# Side-chain changes in a minibinder against HVO-0163

The target was the HVO-0163 N-terminal HTH domain-containing protein.

Target sequence: MAESLLTSRERVLALVTSQPGLHLRELPRRLGLSLRSVRYHLEGLEESDRVTPHRSGRFARWFAAGAFSTEDRTLISALRVRGQRAILSELLREGPMRFASLEKATGLSSATLVQYLHRLSSDALIEAAEDRRYRLRDPSAIDLRLSLYRERFPDLLADAARQIFDEK

Starting binder: DADAAFRDLAMAMAQGDTAGVVEAIKRFLYRFDDDDDDDYDESVKQAEKLINEFMKRLSPDERDDFMDELLRDQ

The two are predicted to dock like this:
Amino acid sequence: MAESLLTSRERVLALVTSQPGLHLRELPRRLGLSLRSVRYHLEGLEESDRVTPHRSGRFARWFAAGAFSTEDRTLISALRVRGQRAILSELLREGPMRFASLEKATGLSSATLVQYLHRLSSDALIEAAEDRRYRLRDPSAIDLRLSLYRERFPDLLADAARQIFDEK
Amino acid sequence: DADAAFRDLAMAMAQGDTAGVVEAIKRFLYRFDDDDDDDYDESVKQAEKLINEFMKRLSPDERDDFMDELLRDQ
């Protein structure tokens, strides 16, 4: 009912607001709109300062403007990438871990783990620690943000919430 | 770009040039980082296989040394 009362542009904004950090290619499928239509509306919404893109990979992820700090957009973007989410979850749960321990715990191939550790480090979400380990740069800040996202963005944390919050 | 980076990786591995392997892999890292990439470059897929084979040959300490060098300028 509510969806039938919204224009296509309003539907794009509502989705970006309720499900932050979705990739451009995910929006058409969820909205039943063409890629060209979604791109057109995102450009209009960006021009009017209603949405903002975050570029940490090859493709932008979209956020409601003014709703998120740069740190939030970075973390949400990483959580949307299943393998990056798995690394963050393990480091939050277990503390600092070596490469081989992350390989075993996540099941990622060596090449994939190399890529994701590089990306997470470039995004300042993890850092090298003593004894050849990797750790979350600010575990308390991440823990706080995950608690806030849990209630507001259930699609973002469905699998991660089961791994991360089951420790509590 | 991807084709050149793949050739550099393969050449460095054939020559036993560990520093060259690190530099070649750095050029691929910007291409690996997105689960949403539907059009994987064939050169990137081949590079992933080479990286996996390279890592298999390393001892745990050598893997740690490799990662330290790879992340050095982060």

All structures and effects described here were predicted by a model, and none was tested experimentally.

## The acidic loop and the helical face

The first mutant, D36E, lengthened a binder loop aspartate that lay near the like-charged target Glu26. Judged against the starting design, its predicted hold on the target was neither firmer nor looser. Glu36 found no steady partner, so any relief of repulsion apparently mattered little, and the change was not kept.

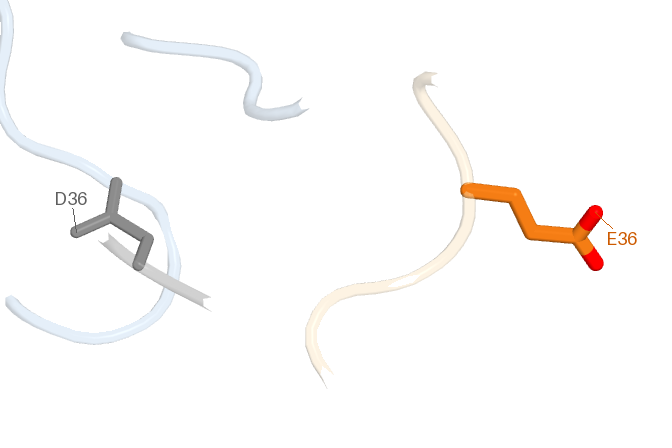
D36E, with the old binder laid onto the new pose, the old side chain gray and the new one orange; target residues, blue in close-ups, are too distant to be drawn here. Dashes in these pictures mark polar contacts in a single prediction; some don't hold up in repeat predictions, and the text doesn't count them.

D64E/F66W/D68E altered binder helix 4, where Asp64 lay against target Arg132 with a backbone hydrogen bond, Phe66 touched target Val114, and Asp68 formed a salt bridge with Arg132. For predicted binding, the combination was detrimental and was dropped. Glu64 reached target Arg98, Phe99 and Ala100, but Trp66 made no steady contact and Glu68 lost the salt bridge. These losses may have outweighed the gains, although no single change could be blamed.

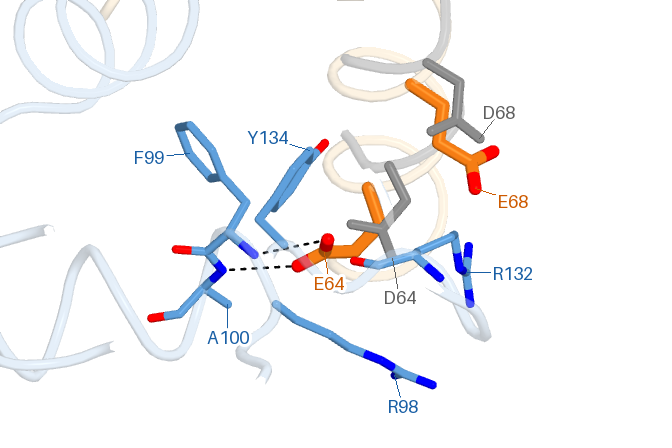
D64E and D68E with target Arg98, Phe99, Ala100, Arg132 and Tyr134.

E48L replaced a glutamate in binder helix 3 that rested on target Ala111. The change appeared favorable to modelled binding, and the mutant became the running best. Leu48 touched the same alanine, while binder Gln74 stopped packing against target His118, so the contacts did not explain the gain. Plausibly, a nonpolar side chain cost less to bury beside a methyl group than a carboxylate did.

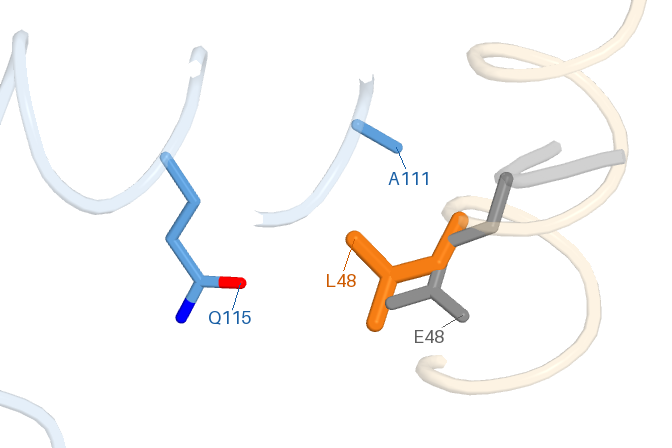
E48L with target Ala111 and Gln115.

## Helix 4 and its surroundings

L71A shortened a leucine in binder helix 4 that lay against target His118 and Ser121. Relative to the running best, it was predicted to make a far poorer binder. Ala71 had no lasting contact, and binder Gln74 lost its hydrogen bonds to target His118 and Ser122. The leucine's bulk probably both filled this patch and held the binder's C-terminus in place.

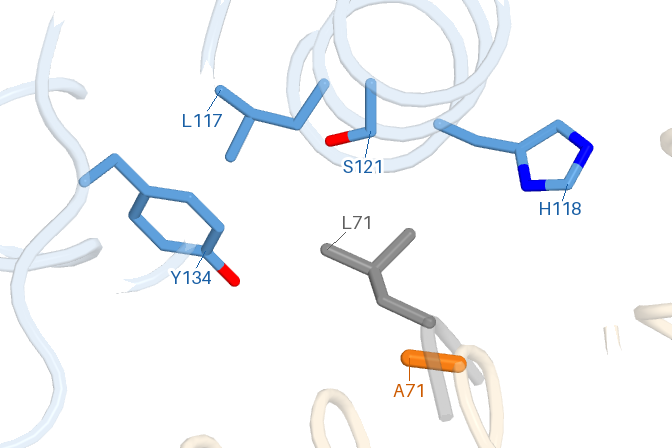
L71A with target Leu117, His118, Ser121 and Tyr134.

D64I removed the binder aspartate that packed against target Arg132 and hydrogen-bonded to it through the backbone. Computed affinity turned out much lower. The mutant could not be placed reliably on the target. A branched, nonpolar side chain may have been ill suited to a site flanked by target Arg98 and Arg132.

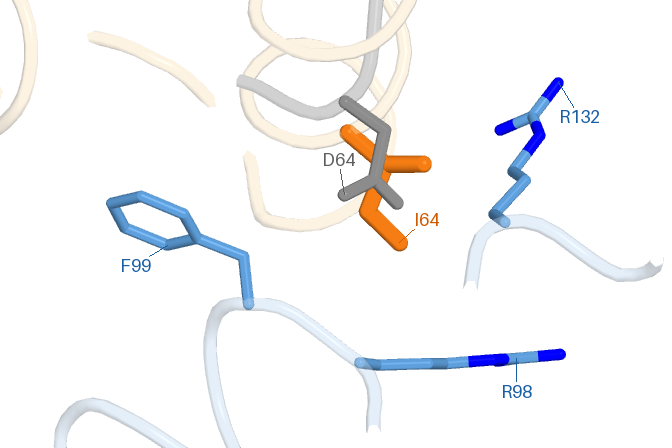
D64I with target Arg98, Phe99 and Arg132.

N52M/L70K/Q74R spanned binder helices 3 and 4 and the C-terminus. Asn52 had hydrogen-bonded to the backbone of target Ser110 and Ala111, Leu70 had grazed target Val114 and His118, and Gln74 had hydrogen-bonded to target His118 and Ser122. The mutant lost a great deal of predicted affinity. No dependable binding mode emerged. Methionine's inability to replace the amide's hydrogen bonds, or added positive charge near an arginine-rich surface, could have been responsible.

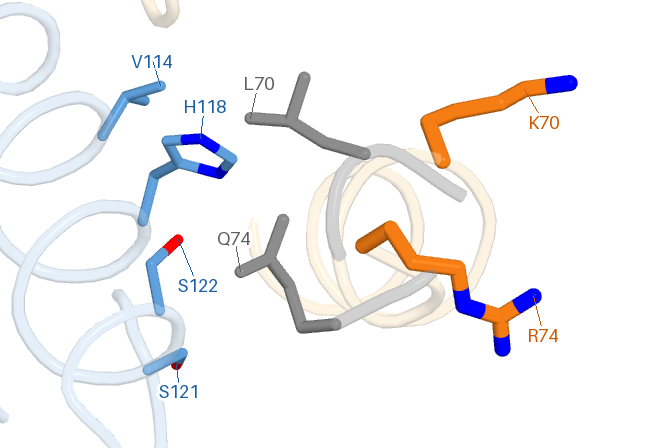
Q74R and L70K with target Val114, His118, Ser121 and Ser122.

R63Q/F66W changed binder Arg63, which touched target Phe99 and paired with Glu103, and binder Phe66, which sat on target Val114. Compared with the running best, the mutant's modelled hold was looser. Gln63 and Trp66 preserved the packing, but the Glu103 salt bridge disappeared, as did that between binder Asp68 and target Arg132. Binder Asp61 paired with Arg132 instead. Lost charge pairing or the larger ring may have caused the decline.

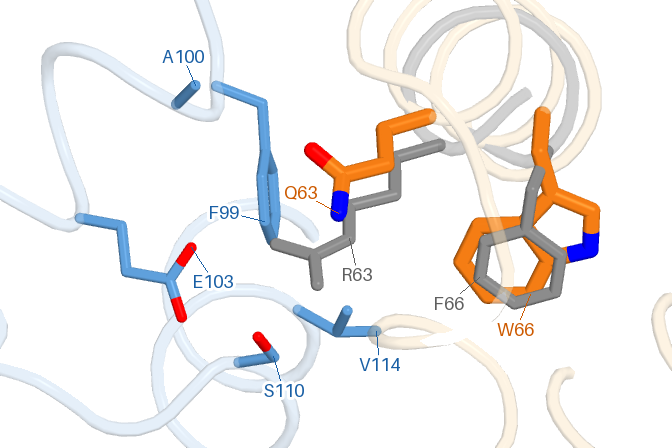
R63Q and F66W with target Phe99, Ala100, Glu103, Ser110 and Val114.

D35E/I51W/D65P replaced the binder's unengaged loop residue Asp35, Ile51 against target Ala111, and Asp65, which formed a salt bridge with target Arg132. As far as predicted binding went, the set was severely detrimental. The model gave no trustworthy complex. Proline may have distorted helix 4 while removing a charge pair, and tryptophan may have crowded Ala111. The running best still carried only E48L.

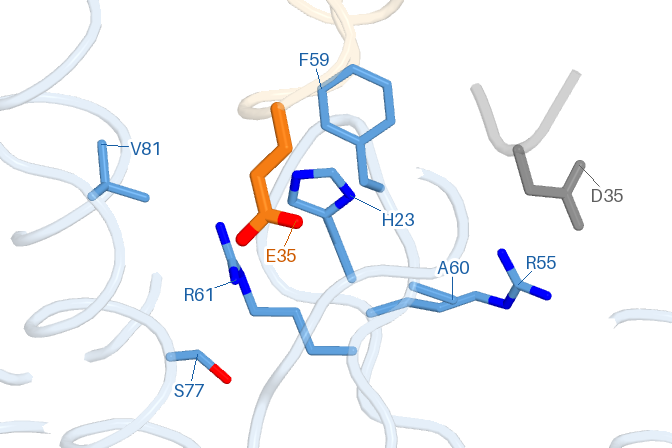
D35E, with the mutant laid onto the earlier design's pose, among target residues including His23, Phe59, Arg61 and Val81.

## Contacts with target Gln115 and Arg132

F32H exchanged a ring in binder helix 2 that only brushed target Gln115. Placed in the running best, it seemed inconsequential for computed binding and was not retained. His32 made the same marginal contact, suggesting that ring polarity mattered little at this edge.

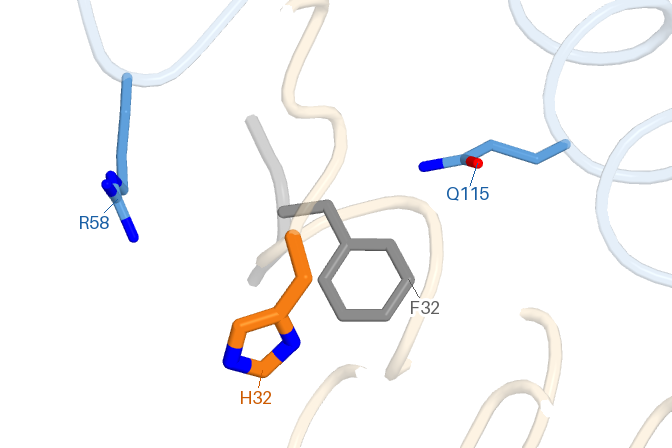
F32H with target Arg58 and Gln115.

D65E added a methylene to binder Asp65, a helix 4 salt-bridge partner of target Arg132. It made a poorer predicted binder than the running best. Glu65 scarcely touched the arginine, and new contacts from binder Phe32 and Asp34 did not compensate. Since the charge was conserved, the salt bridge probably depended on side-chain length.

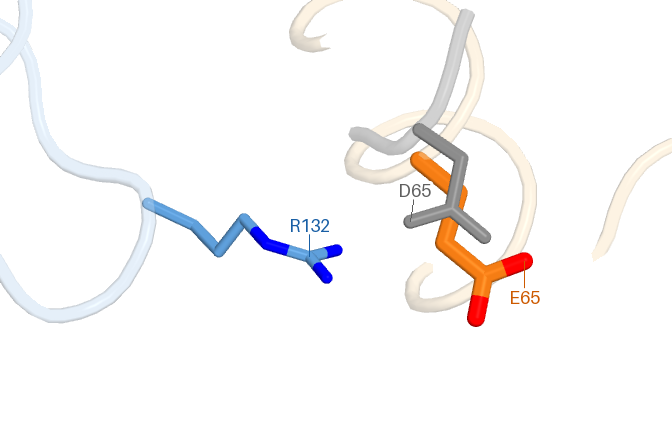
D65E with target Arg132.

## The loop between helices 2 and 3, with helical sites

D33G/D34Q/P60D changed binder loop residues Asp33, which paired with target Arg119, and Asp34, which skimmed target Arg58, along with the noncontacting Pro60 in helix 4. Predicted affinity turned out higher, and all three changes joined the running best. The Gly33 backbone hydrogen-bonded to target Gln115. Gln34 packed against target Ser56 and Arg119, bonding to the latter through both side chain and backbone, whereas Asp60 barely reached the target. Binder Asp35 also engaged target Arg58 and Gln115. A more flexible, less acidic loop may have settled closer, although the individual contributions were not separated.

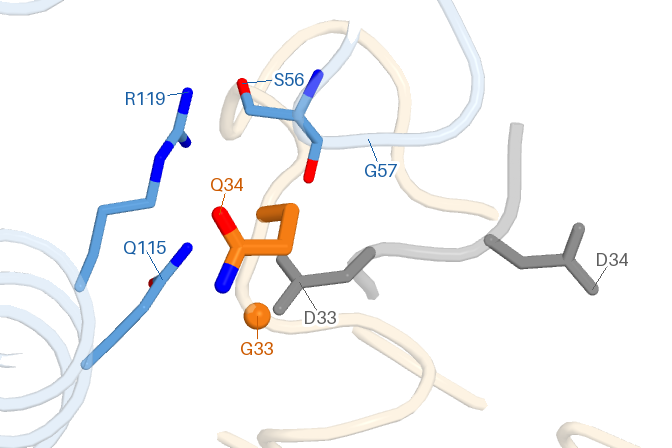
D34Q and D33G, with the old binder laid onto the new pose, beside target Ser56, Gly57, Gln115 and Arg119.

Y40R/L71Q replaced the binder's loop Tyr40, hydrogen-bonded to target Gln115, and Leu71, then nestled against target His118, Ser121 and Tyr134. The mutant lost modelled affinity and was set aside. Arg40 kept the hydrogen bond, but Gln71 made only glancing contacts, and the loop lost salt bridges to target Arg58 and Arg25. Weaker packing at position 71 would agree with the L71A result, though Arg40 may also have disturbed the loop.

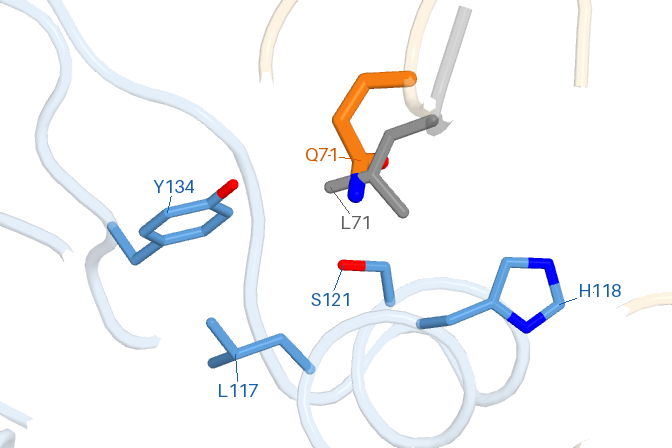
L71Q with target Leu117, His118, Ser121 and Tyr134.

D35W/D36E altered binder loop aspartates that now formed salt bridges with target Arg58 and Arg61, respectively. Judged against the running best, the mutant's predicted hold was firmer, and both changes were carried forward. Trp35 lay across target Gly57 and Arg58 and kept the backbone hydrogen bond to Gln115. Glu36 bridged target Arg61 and Arg119 and touched Val81, while binder Asp38 settled against target His23 and Arg25. The broad indole and the longer acid may both have helped. D36E alone had been neutral earlier, so any benefit from it probably required the altered loop.

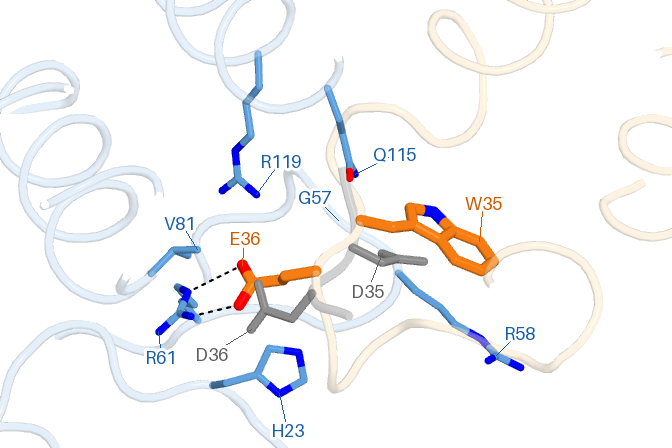
D35W and D36E with target residues including Gly57, Arg58, Arg61, Val81 and Arg119.

W35D/D37E/M55F restored aspartate in place of binder Trp35 on target Gly57 and Arg58, lengthened the unengaged binder Asp37, and replaced Met55 of helix 3, which touched target Phe99, Ser110 and Val114. For computed binding, the combination was detrimental. Asp35 regained its Arg58 salt bridge, Glu37 remained free, and Phe55 kept the methionine's partners. However, binder Glu36 lost target Arg119, and binder Asp38 left target His23. This was consistent with tryptophan organizing the loop, but a poor fit of Phe55 could not be excluded.

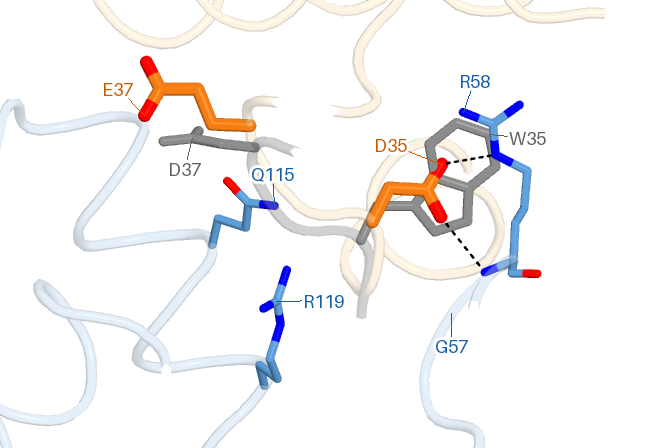
W35D and D37E with target Gly57, Arg58, Gln115 and Arg119.

Q34Y replaced the binder loop glutamine that touched target Ser56 and hydrogen-bonded to Arg119. In the running best, it appeared unfavorable to predicted binding and was not kept. Tyr34 lay against Arg119 without hydrogen bonds, and binder Gly33, Trp35 and Glu36 lost contacts with target Gln115, Gly57 and Arg119, respectively. The glutamine's amide probably helped to position the surrounding loop.

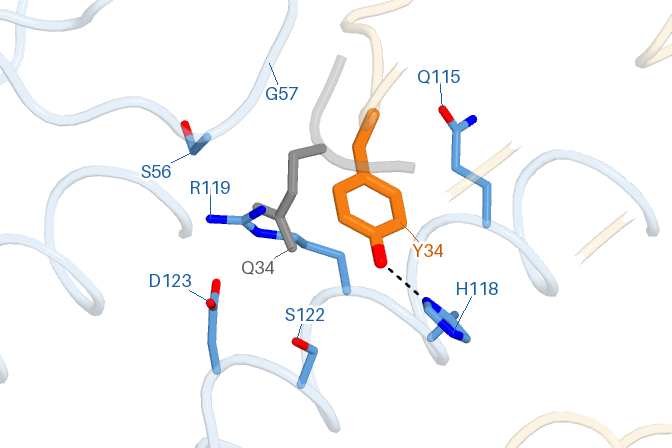
Q34Y with target residues including Ser56, Gly57, Gln115 and Arg119.

## The whole interface

The best design overall carried D33G/D34Q/D35W/D36E/E48L/P60D. It was predicted to bind far better than the starting design, with a confidently modelled interface.

Final binder: DADAAFRDLAMAMAQGDTAGVVEAIKRFLYRFGQWEDDDYDESVKQALKLINEFMKRLSDDERDDFMDELLRDQ

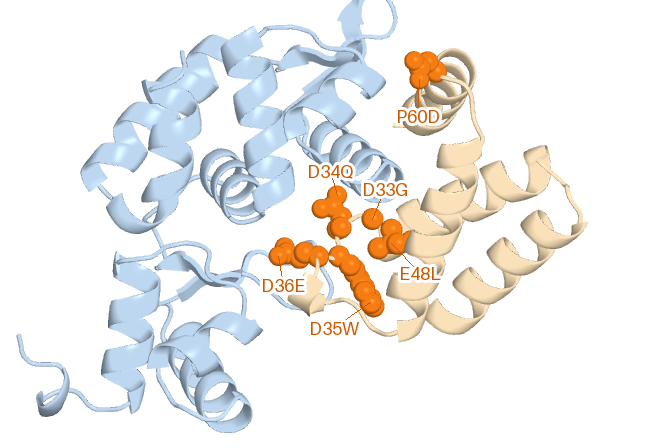
The final complex, with the target pale blue, the binder pale orange and side chains that differ from the start as orange spheres.

The predictions favored a nonpolar binder face, formed by Leu29, Ile51, Met55, Phe66, Met67 and Leu71, over target Phe99, Tyr134 and the helix running from Ser110 to His118. Leucine was also preferred to glutamate at binder position 48. Around this face, binder Asn52 and Gln74 supplied hydrogen-bonding amides, binder Arg63 paired with target Glu103, and aspartates at binder positions 64, 65 and 68 surrounded target Arg132. In the binder loop, the favored combination was a flexible Gly33, a hydrogen-bonding Gln34, an aromatic Trp35 and a Glu36 long enough to reach target Arg61 and Arg119.

The predictions argued against shrinking binder Leu71, placing isoleucine at 64, lengthening Asp65 or exchanging Gln34 for tyrosine. Tryptophan at 51 or 66, proline at 65, replacement of Asn52 or Arg63, and added positive charge were disfavored only alongside other changes, so the case for avoiding each was less certain.